# Supplementary Note: Sequence Changes in a Nanobody Against a Leptospiraceae Cupin 2 Conserved Barrel Domain Protein

The target is a Cupin 2 conserved barrel domain protein from Leptospiraceae.

Target sequence: MAAQYYDIQDSRRIFGSEVELMKFLKSLLIKDYKIYEMQNEKGTIVPYHAHAHTETILVLEGVMRLIIEEDIVDIYPGQMVTIQPFAVHMAAFPQESGARFYLLYSERGKQKLFPQQD

Starting nanobody, the first parent sequence, numbered sequentially: DVQLVESGGGLVQAGGSLGLSCAASGTLGPLFRMGWYRQAPGKQREMVATSNFLGQTKYADSAKGRFTISRDNAKNTVYLQMNSLKPEDTAVYYCNYRRLSIFGPGEDYWGQGTQVTVSS

Computed backbone of the complex, before any changes:
């Protein structure tokens, strides 16, 4: 599923194993990517913002609700969303457990981490 | 299943040092976080220090500058070096192993705890 401002991909279709995911994340550190593990509680709001870098969010647990430009999308465990530069977005966390996720980005990187799939 | 074996606790005078060790075995995964939590009587368990599979570390404010977490990947063992100990550091220290996964929910495993007592 692809839109002008973001792509949603299933990490389980990209990575055949957790070892492959581990190797990929380690390769990003070598390229000076920032990788943050985050835990946000139910009801947390990340206000609307935009940035110049491409950002990828991999949800491990819970649900992240994103409003990206005019679209509302939920990102479920195992799914990734890649947000294009300058796309205005906010996040909310509707599930009781909140959500646990990785943030992946490079301040210098504008390339997508994964091929777009349609 | 993951088993955690802690060691290194004990009694020490204020200003002293202790090293804690925790060895993990069992169905370990490539994506994980290990670390130390502590619980003093009448208080909630709190994070002290963590290290993840990427080598990233976090410390509680109360531990920064005094405690150092390290890990031996070949032995699946995490260490906590605690220096300049204070009576406020008295607690049961628990090793934690969290398996992270994209194919299912993550799981936490806990050690039995080891007592650290810092006398004034």
């Amino acid at each position: 599923m692809a839109a002008q401002y973001y792509d949603i991909q299933d990490s389980r279709r990209i990575f055949g194993s957790e070892v492959e995911l581990m190797k990929f994340l380690k390769s990003l550190l070598i390229k000076d990517y920032k990788i943050y593990e985050m835990q946000n509680e139910k009801g947390t709001i990340v206000p609307y913002h935009a940035h110049a870098h491409t950002e990828t969010i991999l949800v491990l647990e819970g649900v992240m609700r994103l409003i990206i430009e005019e679209d509302i999308v939920d990102i479920y465990p195992g799914q990734m969303v890649t947000i294009q530069p300058f796309a205005v977005h906010m996040a909310a966390f509707p599930q009781e457990s909140g959500a646990r996720f990785y943030l992946l980005y490079s301040e210098r990187g504008k390339q997508k981490l994964f091929p777009q799939q349609d | 299943d993951v088993q955690l074996v802690e060691s290194g606790g004990g009694l020490v005078q204020a200003g002293g040092s202790l090293g804690l060790s925790c060895a993990a075995s069992g169905t370990l995964g490539p994506l994980f976080r290990m670390g130390w939590y502590r619980q003093a009587p009448g208080k909630q368990r709190e994070m002290v220090a963590t290290s993840n599979f990427l080598g990233q570390t976090k410390y509680a404010d109360s531990a920064k500058g005094r405690f150092t977490i390290s890990r031996d990947n070949a032995k699946n063992t995490v260490y906590l070096q605690m220096n300049s100990l204070k009576p406020e550091d008295t607690a049961v220290y628990y090793c934690n192993y969290r398996r992270l996964s994209i194919f299912g929910p993550g799981e936490d495993y806990w050690g039995q705890g080891t007592q650290v007592t810092v006398s004034s």

Structures and binding effects alike are computed here, not measured, so each effect is a prediction.

## The helical face and the CDR3 loop

The first candidate combines two changes, Phe53Glu in CDR2 and Phe103Thr in CDR3. With them, the binder's association with the target is predicted to deteriorate, and the parent sequence stays as it was. Phe53 packs against target Met22, Leu25 and Tyr102, while Phe103 covers target Arg12, Ser17 and Glu18. Neither replacement is placed reliably by the model. A likely factor is the loss of aromatic surface at both sites, though the pair cannot be separated.

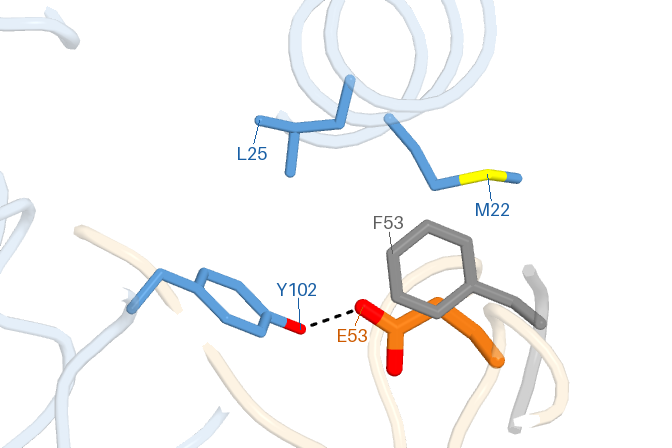
Phe53Glu, with the old side chain in gray, the new one in orange and target residues Met22, Leu25 and Tyr102 in blue. Each close-up shows one of several predicted models, with close polar atoms joined by dashes; only those that persist from model to model count as bonds in the text.

The next candidate carries Arg33Thr in CDR1 and Ile102Leu in CDR3. Against the target, this variant is predicted to perform on par with the parent sequence, which is kept. Arg33 forms a salt bridge with target Glu37 but also lies near the like-charged target Arg100; Thr33 only grazes Glu37. Leu102 still packs on target Arg12, Glu18 and Leu21 and keeps its backbone hydrogen bond to Glu18. The loss of one attraction may be offset by relief from a repulsion.

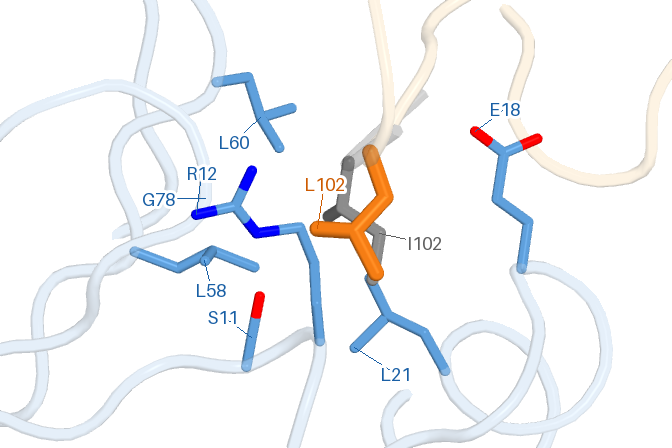
Ile102Leu, near target residues Arg12, Glu18, Leu21 and Leu58.

Another candidate pairs Pro30Leu in CDR1 with Phe103Glu in CDR3. Predicted outcome: loss of affinity, and the parent sequence is unchanged. Pro30 packs on target Glu18, Val19 and Met22, and Phe103 again loses its place over Arg12, Ser17 and Glu18. The new side chains have no dependable position. Glu103 would bring a negative charge near target Glu18, a plausible penalty, but the share owed to Leu30 is unknown.

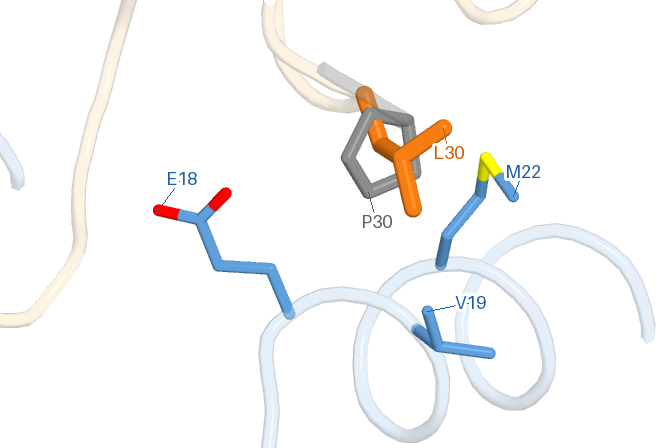
Pro30Leu, with target residues Glu18, Val19 and Met22.

Leu100Asn and Ile102Tyr, both in CDR3, are tried together. Due to these changes, the interaction is predicted to be reinforced, and both carry forward into a new parent sequence. Leu100 makes only slight contacts, whereas Asn100 hydrogen-bonds to target Glu37 and packs on target Arg100. Tyr102 keeps the backbone hydrogen bond to Glu18, and its side chain adds hydrogen bonds to Ser11 and to the backbone of Ser11 and Phe15. Tyrosine probably suits this mixed surface because it is both aromatic and polar, but the two changes are not yet separated.

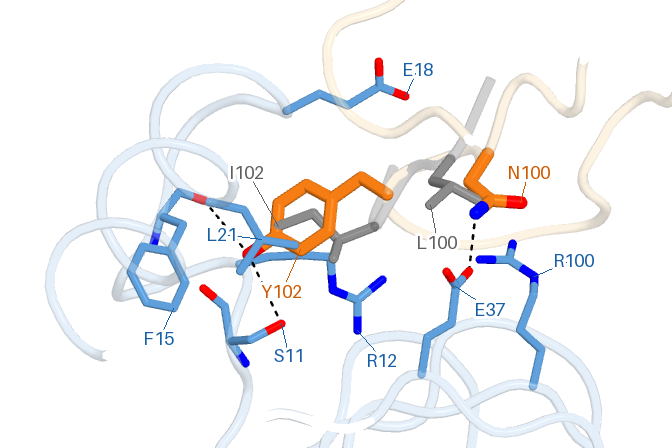
Leu100Asn and Ile102Tyr, with target residues Ser11, Phe15, Glu18, Glu37 and Arg100.

## Around target Glu37

Arg33Val in CDR1 is tested alone. With it, the association is predicted to improve, and Val33 joins the parent sequence. By this stage Arg33 has only a light contact with target Glu37, and Val33 has the same. The gains lie elsewhere: the Lys58 side chain hydrogen-bonds to the backbone of Glu37, and Ser101 regains a hydrogen bond to Glu18. The arginine's charge apparently earns little here.

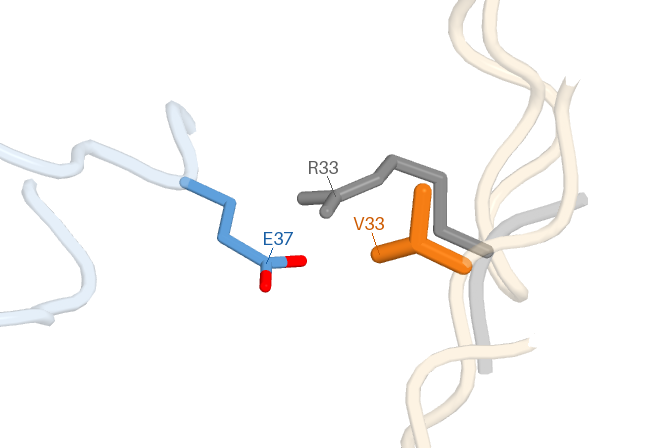
Arg33Val, beside target residue Glu37.

Asn100Ser in CDR3 also stands alone. Against the target, this variant is predicted to perform worse than the parent sequence, which keeps Asn100. Asn100 hydrogen-bonds to target Glu37 and packs on target Leu60; Ser100 hydrogen-bonds to target Arg100 instead. The hydrogen bond from Ser101 to Glu18 also disappears. Serine may simply be too small to fill the space.

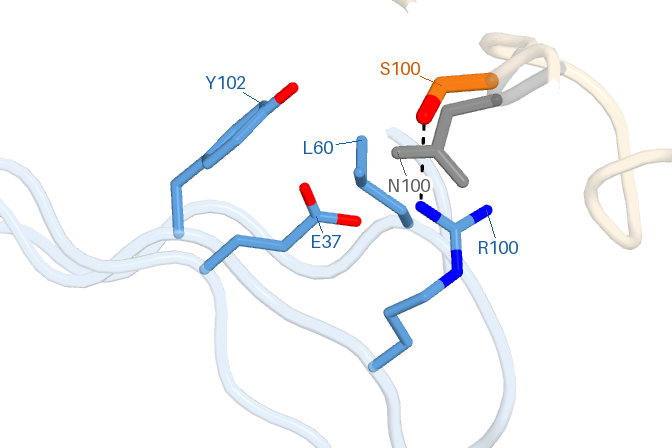
Asn100Ser, with target residues Glu37, Leu60 and Arg100.

## CDR2, CDR1 and the base of CDR3

Phe53Tyr in CDR2 and Gly106Tyr in CDR3 arrive together. Predicted outcome: a large loss of affinity, with neither change retained. Phe53 sits on target Met22, Leu25 and Tyr102, and Gly106 offers a backbone hydrogen bond to target Glu61. Neither tyrosine settles into a trustworthy position. Gly106Tyr adds much bulk where there was no side chain, which may be disruptive, but the pair leaves blame unassigned.

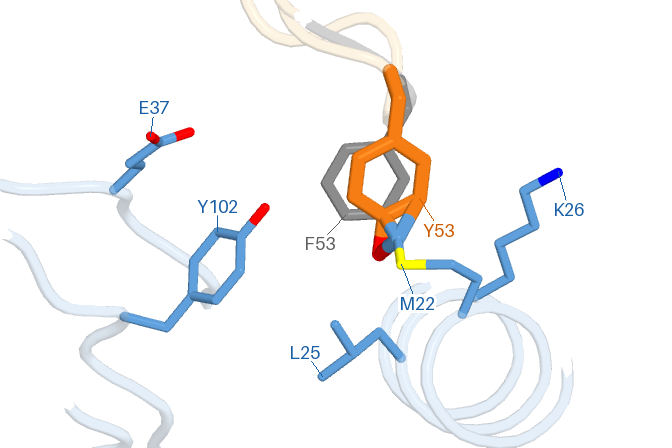
Phe53Tyr, with target residues Met22, Leu25 and Tyr102.

Leu31Ile in CDR1 and Asn100Leu in CDR3 form the next candidate. Due to these changes, the interaction is predicted to be severely undermined, and the parent sequence stands. Ile31 keeps its packing on target Met22 but trades Glu18 for Leu21. Leu100 loses the hydrogen bond to Glu37 and packs on target Leu60 and Arg100. Elsewhere, the salt bridge between Arg98 and target Glu61 is lost. These contacts do not show which change matters more.

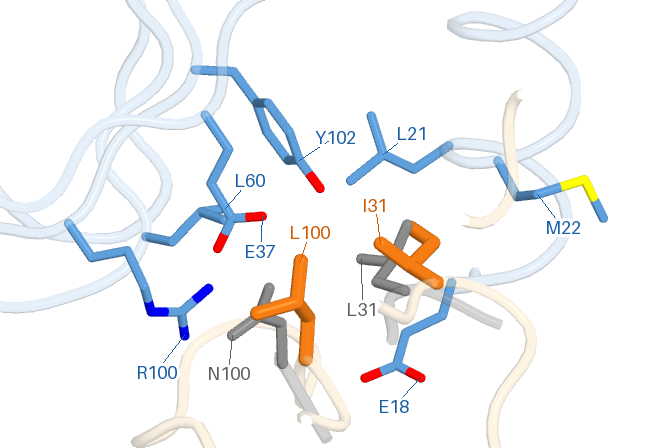
Leu31Ile and Asn100Leu, with target residues Glu18, Leu21, Met22, Leu60 and Arg100.

Asn100Leu is then tried by itself. With it, the association is predicted to hold, and the parent sequence retains Asn100. Leu100 gives up the hydrogen bond to Glu37 but packs on target Glu61 and Arg100, while Lys58 gains a salt bridge with Glu37. New contacts may compensate for the lost one. The result points to Leu31Ile as the main problem in the previous pair, and suggests that Ile102Tyr mattered more than Leu100Asn earlier.

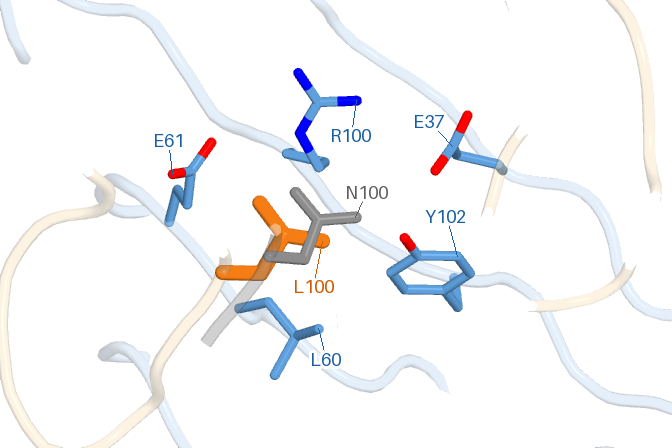
Asn100Leu, with target residues Glu37, Leu60, Glu61 and Arg100.

Leu31Gln in CDR1 is a single change. Against the target, this variant is predicted to perform far worse than the parent sequence, which keeps Leu31. That leucine packs on target Glu18 and Met22; the glutamine has no clear modelled position. A polar side chain probably replaces the greasy contact with Met22 poorly.

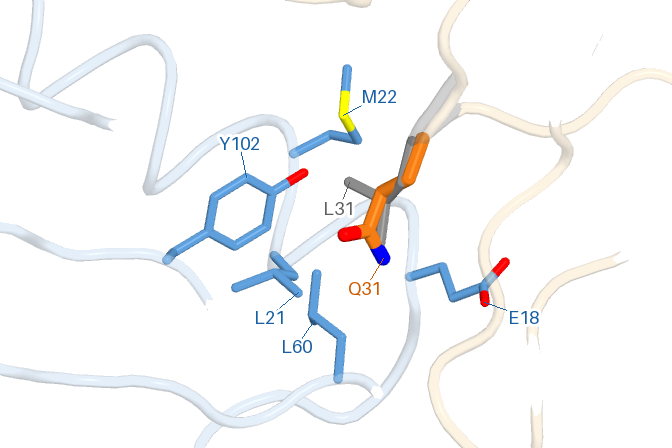
Leu31Gln, with target residues Glu18, Leu21 and Met22.

Leu54Ile in CDR2 is combined with Tyr102Arg in CDR3. Predicted outcome: a large loss of affinity, so both original residues remain. Leu54 packs on target Leu25, Lys26, Leu29 and Ile35. Tyr102 covers Ser11, Arg12, Phe15, Glu18 and Leu21. The model gives no reliable view of either replacement. Arg102 would place a positive charge near target Arg12, a possible cost, but Leu54Ile may contribute too.

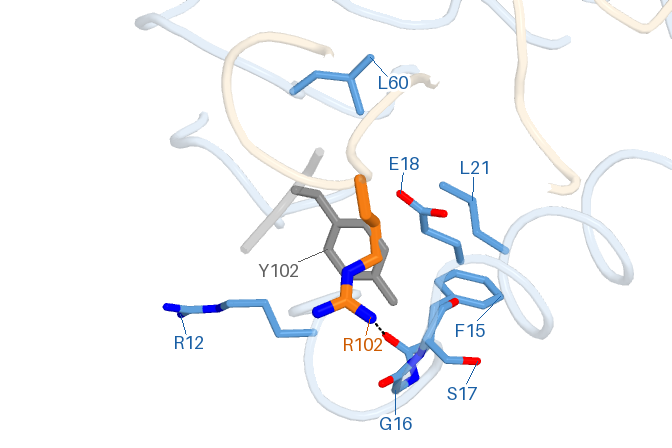
Tyr102Arg, with target residues Arg12, Phe15, Glu18 and Leu21.

Pro30Asp in CDR1 and Arg98Asn in CDR3 are made together. Due to them, the interaction is predicted to be badly undermined, and the parent sequence is unaltered. Pro30 packs on target Glu18, Val19 and Met22; Arg98 forms a salt bridge with Glu61 despite lying near target Arg100. The new contacts cannot be read with confidence. Both changes make the charge match less favorable, since Asp30 faces Glu18 and Asn98 cannot pair ionically with Glu61.

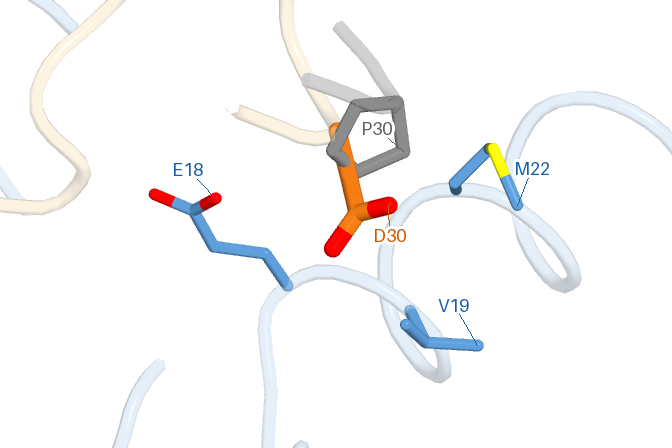
Pro30Asp, with target residues Glu18, Val19 and Met22.

Phe53Thr in CDR2 is tested alone. With it, the association is predicted to deteriorate greatly, and Phe53 remains in the parent sequence. The phenylalanine packs on target Met22, Leu25 and Tyr102, whereas the position of Thr53 is uncertain. Threonine is smaller and lacks an aromatic ring, so it probably covers this patch poorly.

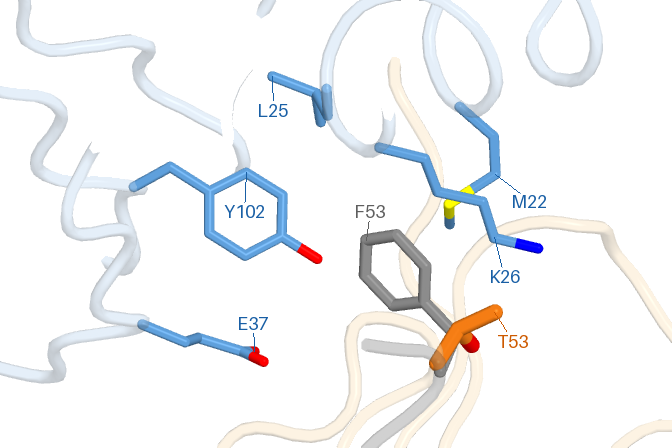
Phe53Thr, with target residues Met22, Leu25 and Tyr102.

Gln56Phe in CDR2 accompanies Tyr102Asn in CDR3. Against the target, this variant is predicted to perform far worse than the parent sequence, which is retained. The Gln56 side chain hydrogen-bonds to the backbone of target Ile35, something phenylalanine cannot do. Asn102 lacks the aromatic surface that Tyr102 lays over the helices. Neither new residue is modelled dependably, and their effects remain entangled.

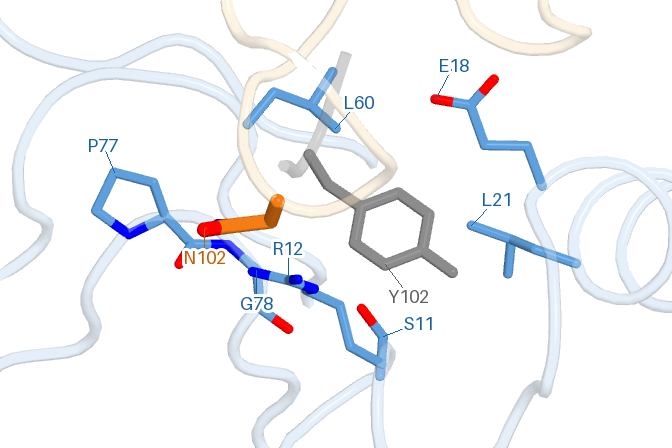
Tyr102Asn, with target residues Ser11, Arg12, Glu18 and Leu21.

## The CDR3 tip and its CDR2 neighbors

Asn100Leu returns, now with Phe103Tyr, also in CDR3. Predicted outcome: gain of affinity, and both changes enter the parent sequence. Leu100 packs on target Glu61 and Arg100. Tyr103 keeps Arg12 but loses the contacts with Ser17 and Glu18. Nearby, Asn52 and Lys58 pack on Glu37, and Lys58 forms a salt bridge with it. Since Asn100Leu alone held steady, Phe103Tyr probably contributes, perhaps only in this combination; its direct contacts do not explain how.

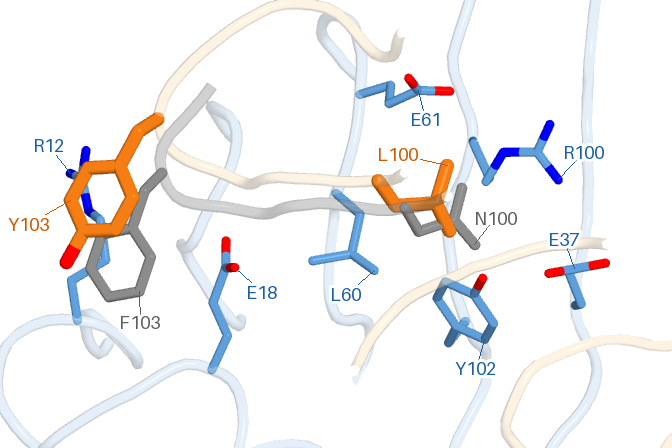
Asn100Leu and Phe103Tyr, with target residues Arg12, Glu18, Glu61 and Arg100.

Leu100Phe and Tyr102Phe are paired in CDR3. Due to them, the interaction is predicted to be strongly undermined, and neither is kept. Phe100 retains target Glu61 and Arg100 and adds Leu60; Phe102 also packs broadly. Yet the Lys58 salt bridge with Glu37 and the Ser101 hydrogen bond to Glu18 vanish. More packing evidently does not make up for what is lost, though the pair hides each share.

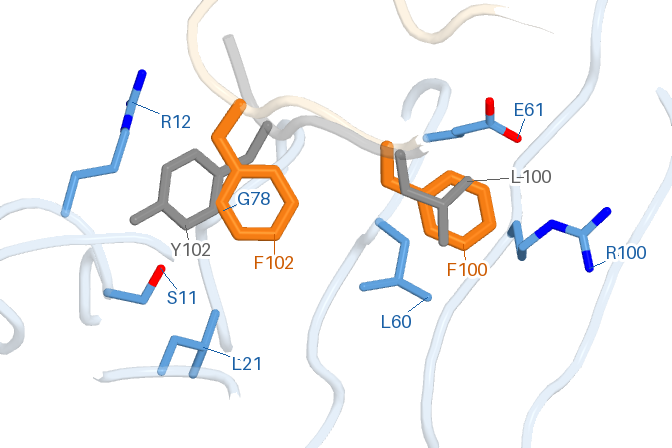
Leu100Phe and Tyr102Phe, with target residues Arg12, Leu21, Leu60, Glu61 and Arg100.

Tyr102Phe is next examined alone. With it, the association is predicted to deteriorate greatly, and Tyr102 stays. Phe102 still packs on target Arg12, Glu18 and Leu21 and keeps the backbone hydrogen bond to Glu18. However, Asn52 and Lys58 lose their contacts with Glu37. The missing hydroxyl is the only chemical difference, so its polarity probably matters, although the direct contacts do not show how.

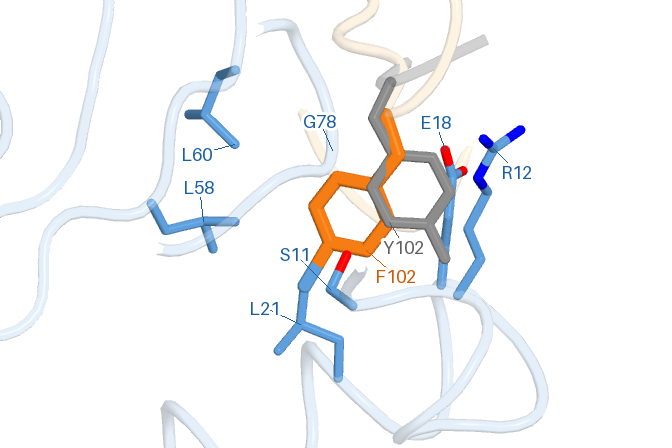
Tyr102Phe, with target residues Ser11, Arg12, Glu18 and Leu21.

Asn52Tyr in CDR2 is a single change. Against the target, this variant is predicted to perform far worse than the parent sequence, which keeps Asn52. The asparagine packs on target Glu37, while the tyrosine has no trustworthy placement. Its much larger side chain may not fit in this setting.

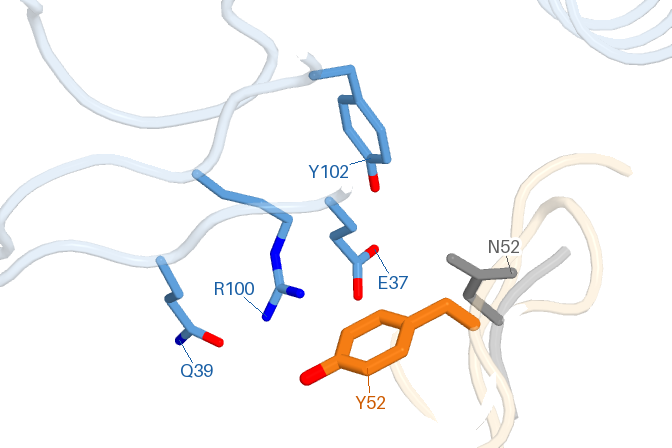
Asn52Tyr, laid onto the earlier design's pose, with target residues Glu37, Gln39, Arg100 and Tyr102.

## The complete interface

The overall best is the candidate that brought in Leu100 and Tyr103. It is predicted to bind far better than the starting nanobody, from which it differs by Arg33Val, Ile102Tyr and Phe103Tyr; position 100 is leucine again.

Final sequence: DVQLVESGGGLVQAGGSLGLSCAASGTLGPLFVMGWYRQAPGKQREMVATSNFLGQTKYADSAKGRFTISRDNAKNTVYLQMNSLKPEDTAVYYCNYRRLSYYGPGEDYWGQGTQVTVSS

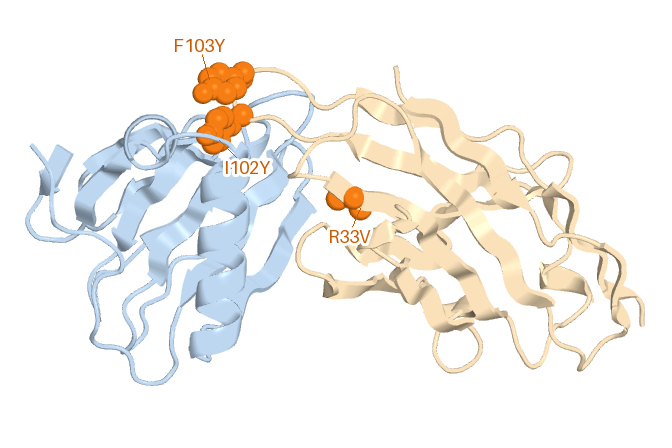
The whole final complex, with the target in pale blue, the binder in pale orange and the side chains that differ from the start as orange spheres.

## What this target wants from a binder

The predictions favor a greasy CDR1 and CDR2 surface against the target helices. Phe53 and Leu31 have the clearest support: Phe53Thr and Leu31Gln each fail badly alone, and even isoleucine looks doubtful at 31. Pro30 and Leu54 appear useful, but were changed only in pairs.

In CDR3, position 102 favors tyrosine, with both its ring and its hydroxyl; phenylalanine alone is far worse. Position 103 seems to favor an aromatic residue, with tyrosine promising but not isolated. Position 100 tolerates asparagine or leucine, but serine is worse.

Near target Glu37, a small neutral residue suits position 33, and compact Asn52 is preferred to tyrosine. Lys58 offers a matching charge, though it was never varied. Arg98 pairing with Glu61, Gln56 reaching the Ile35 backbone and the bare Gly106 are sensible to keep, with less certainty because each was changed only alongside another residue.

The predictions advise against shrinking or adding charge to the aromatic contacts, putting polar groups in the greasy patch, and judging a change by its amount of packing alone.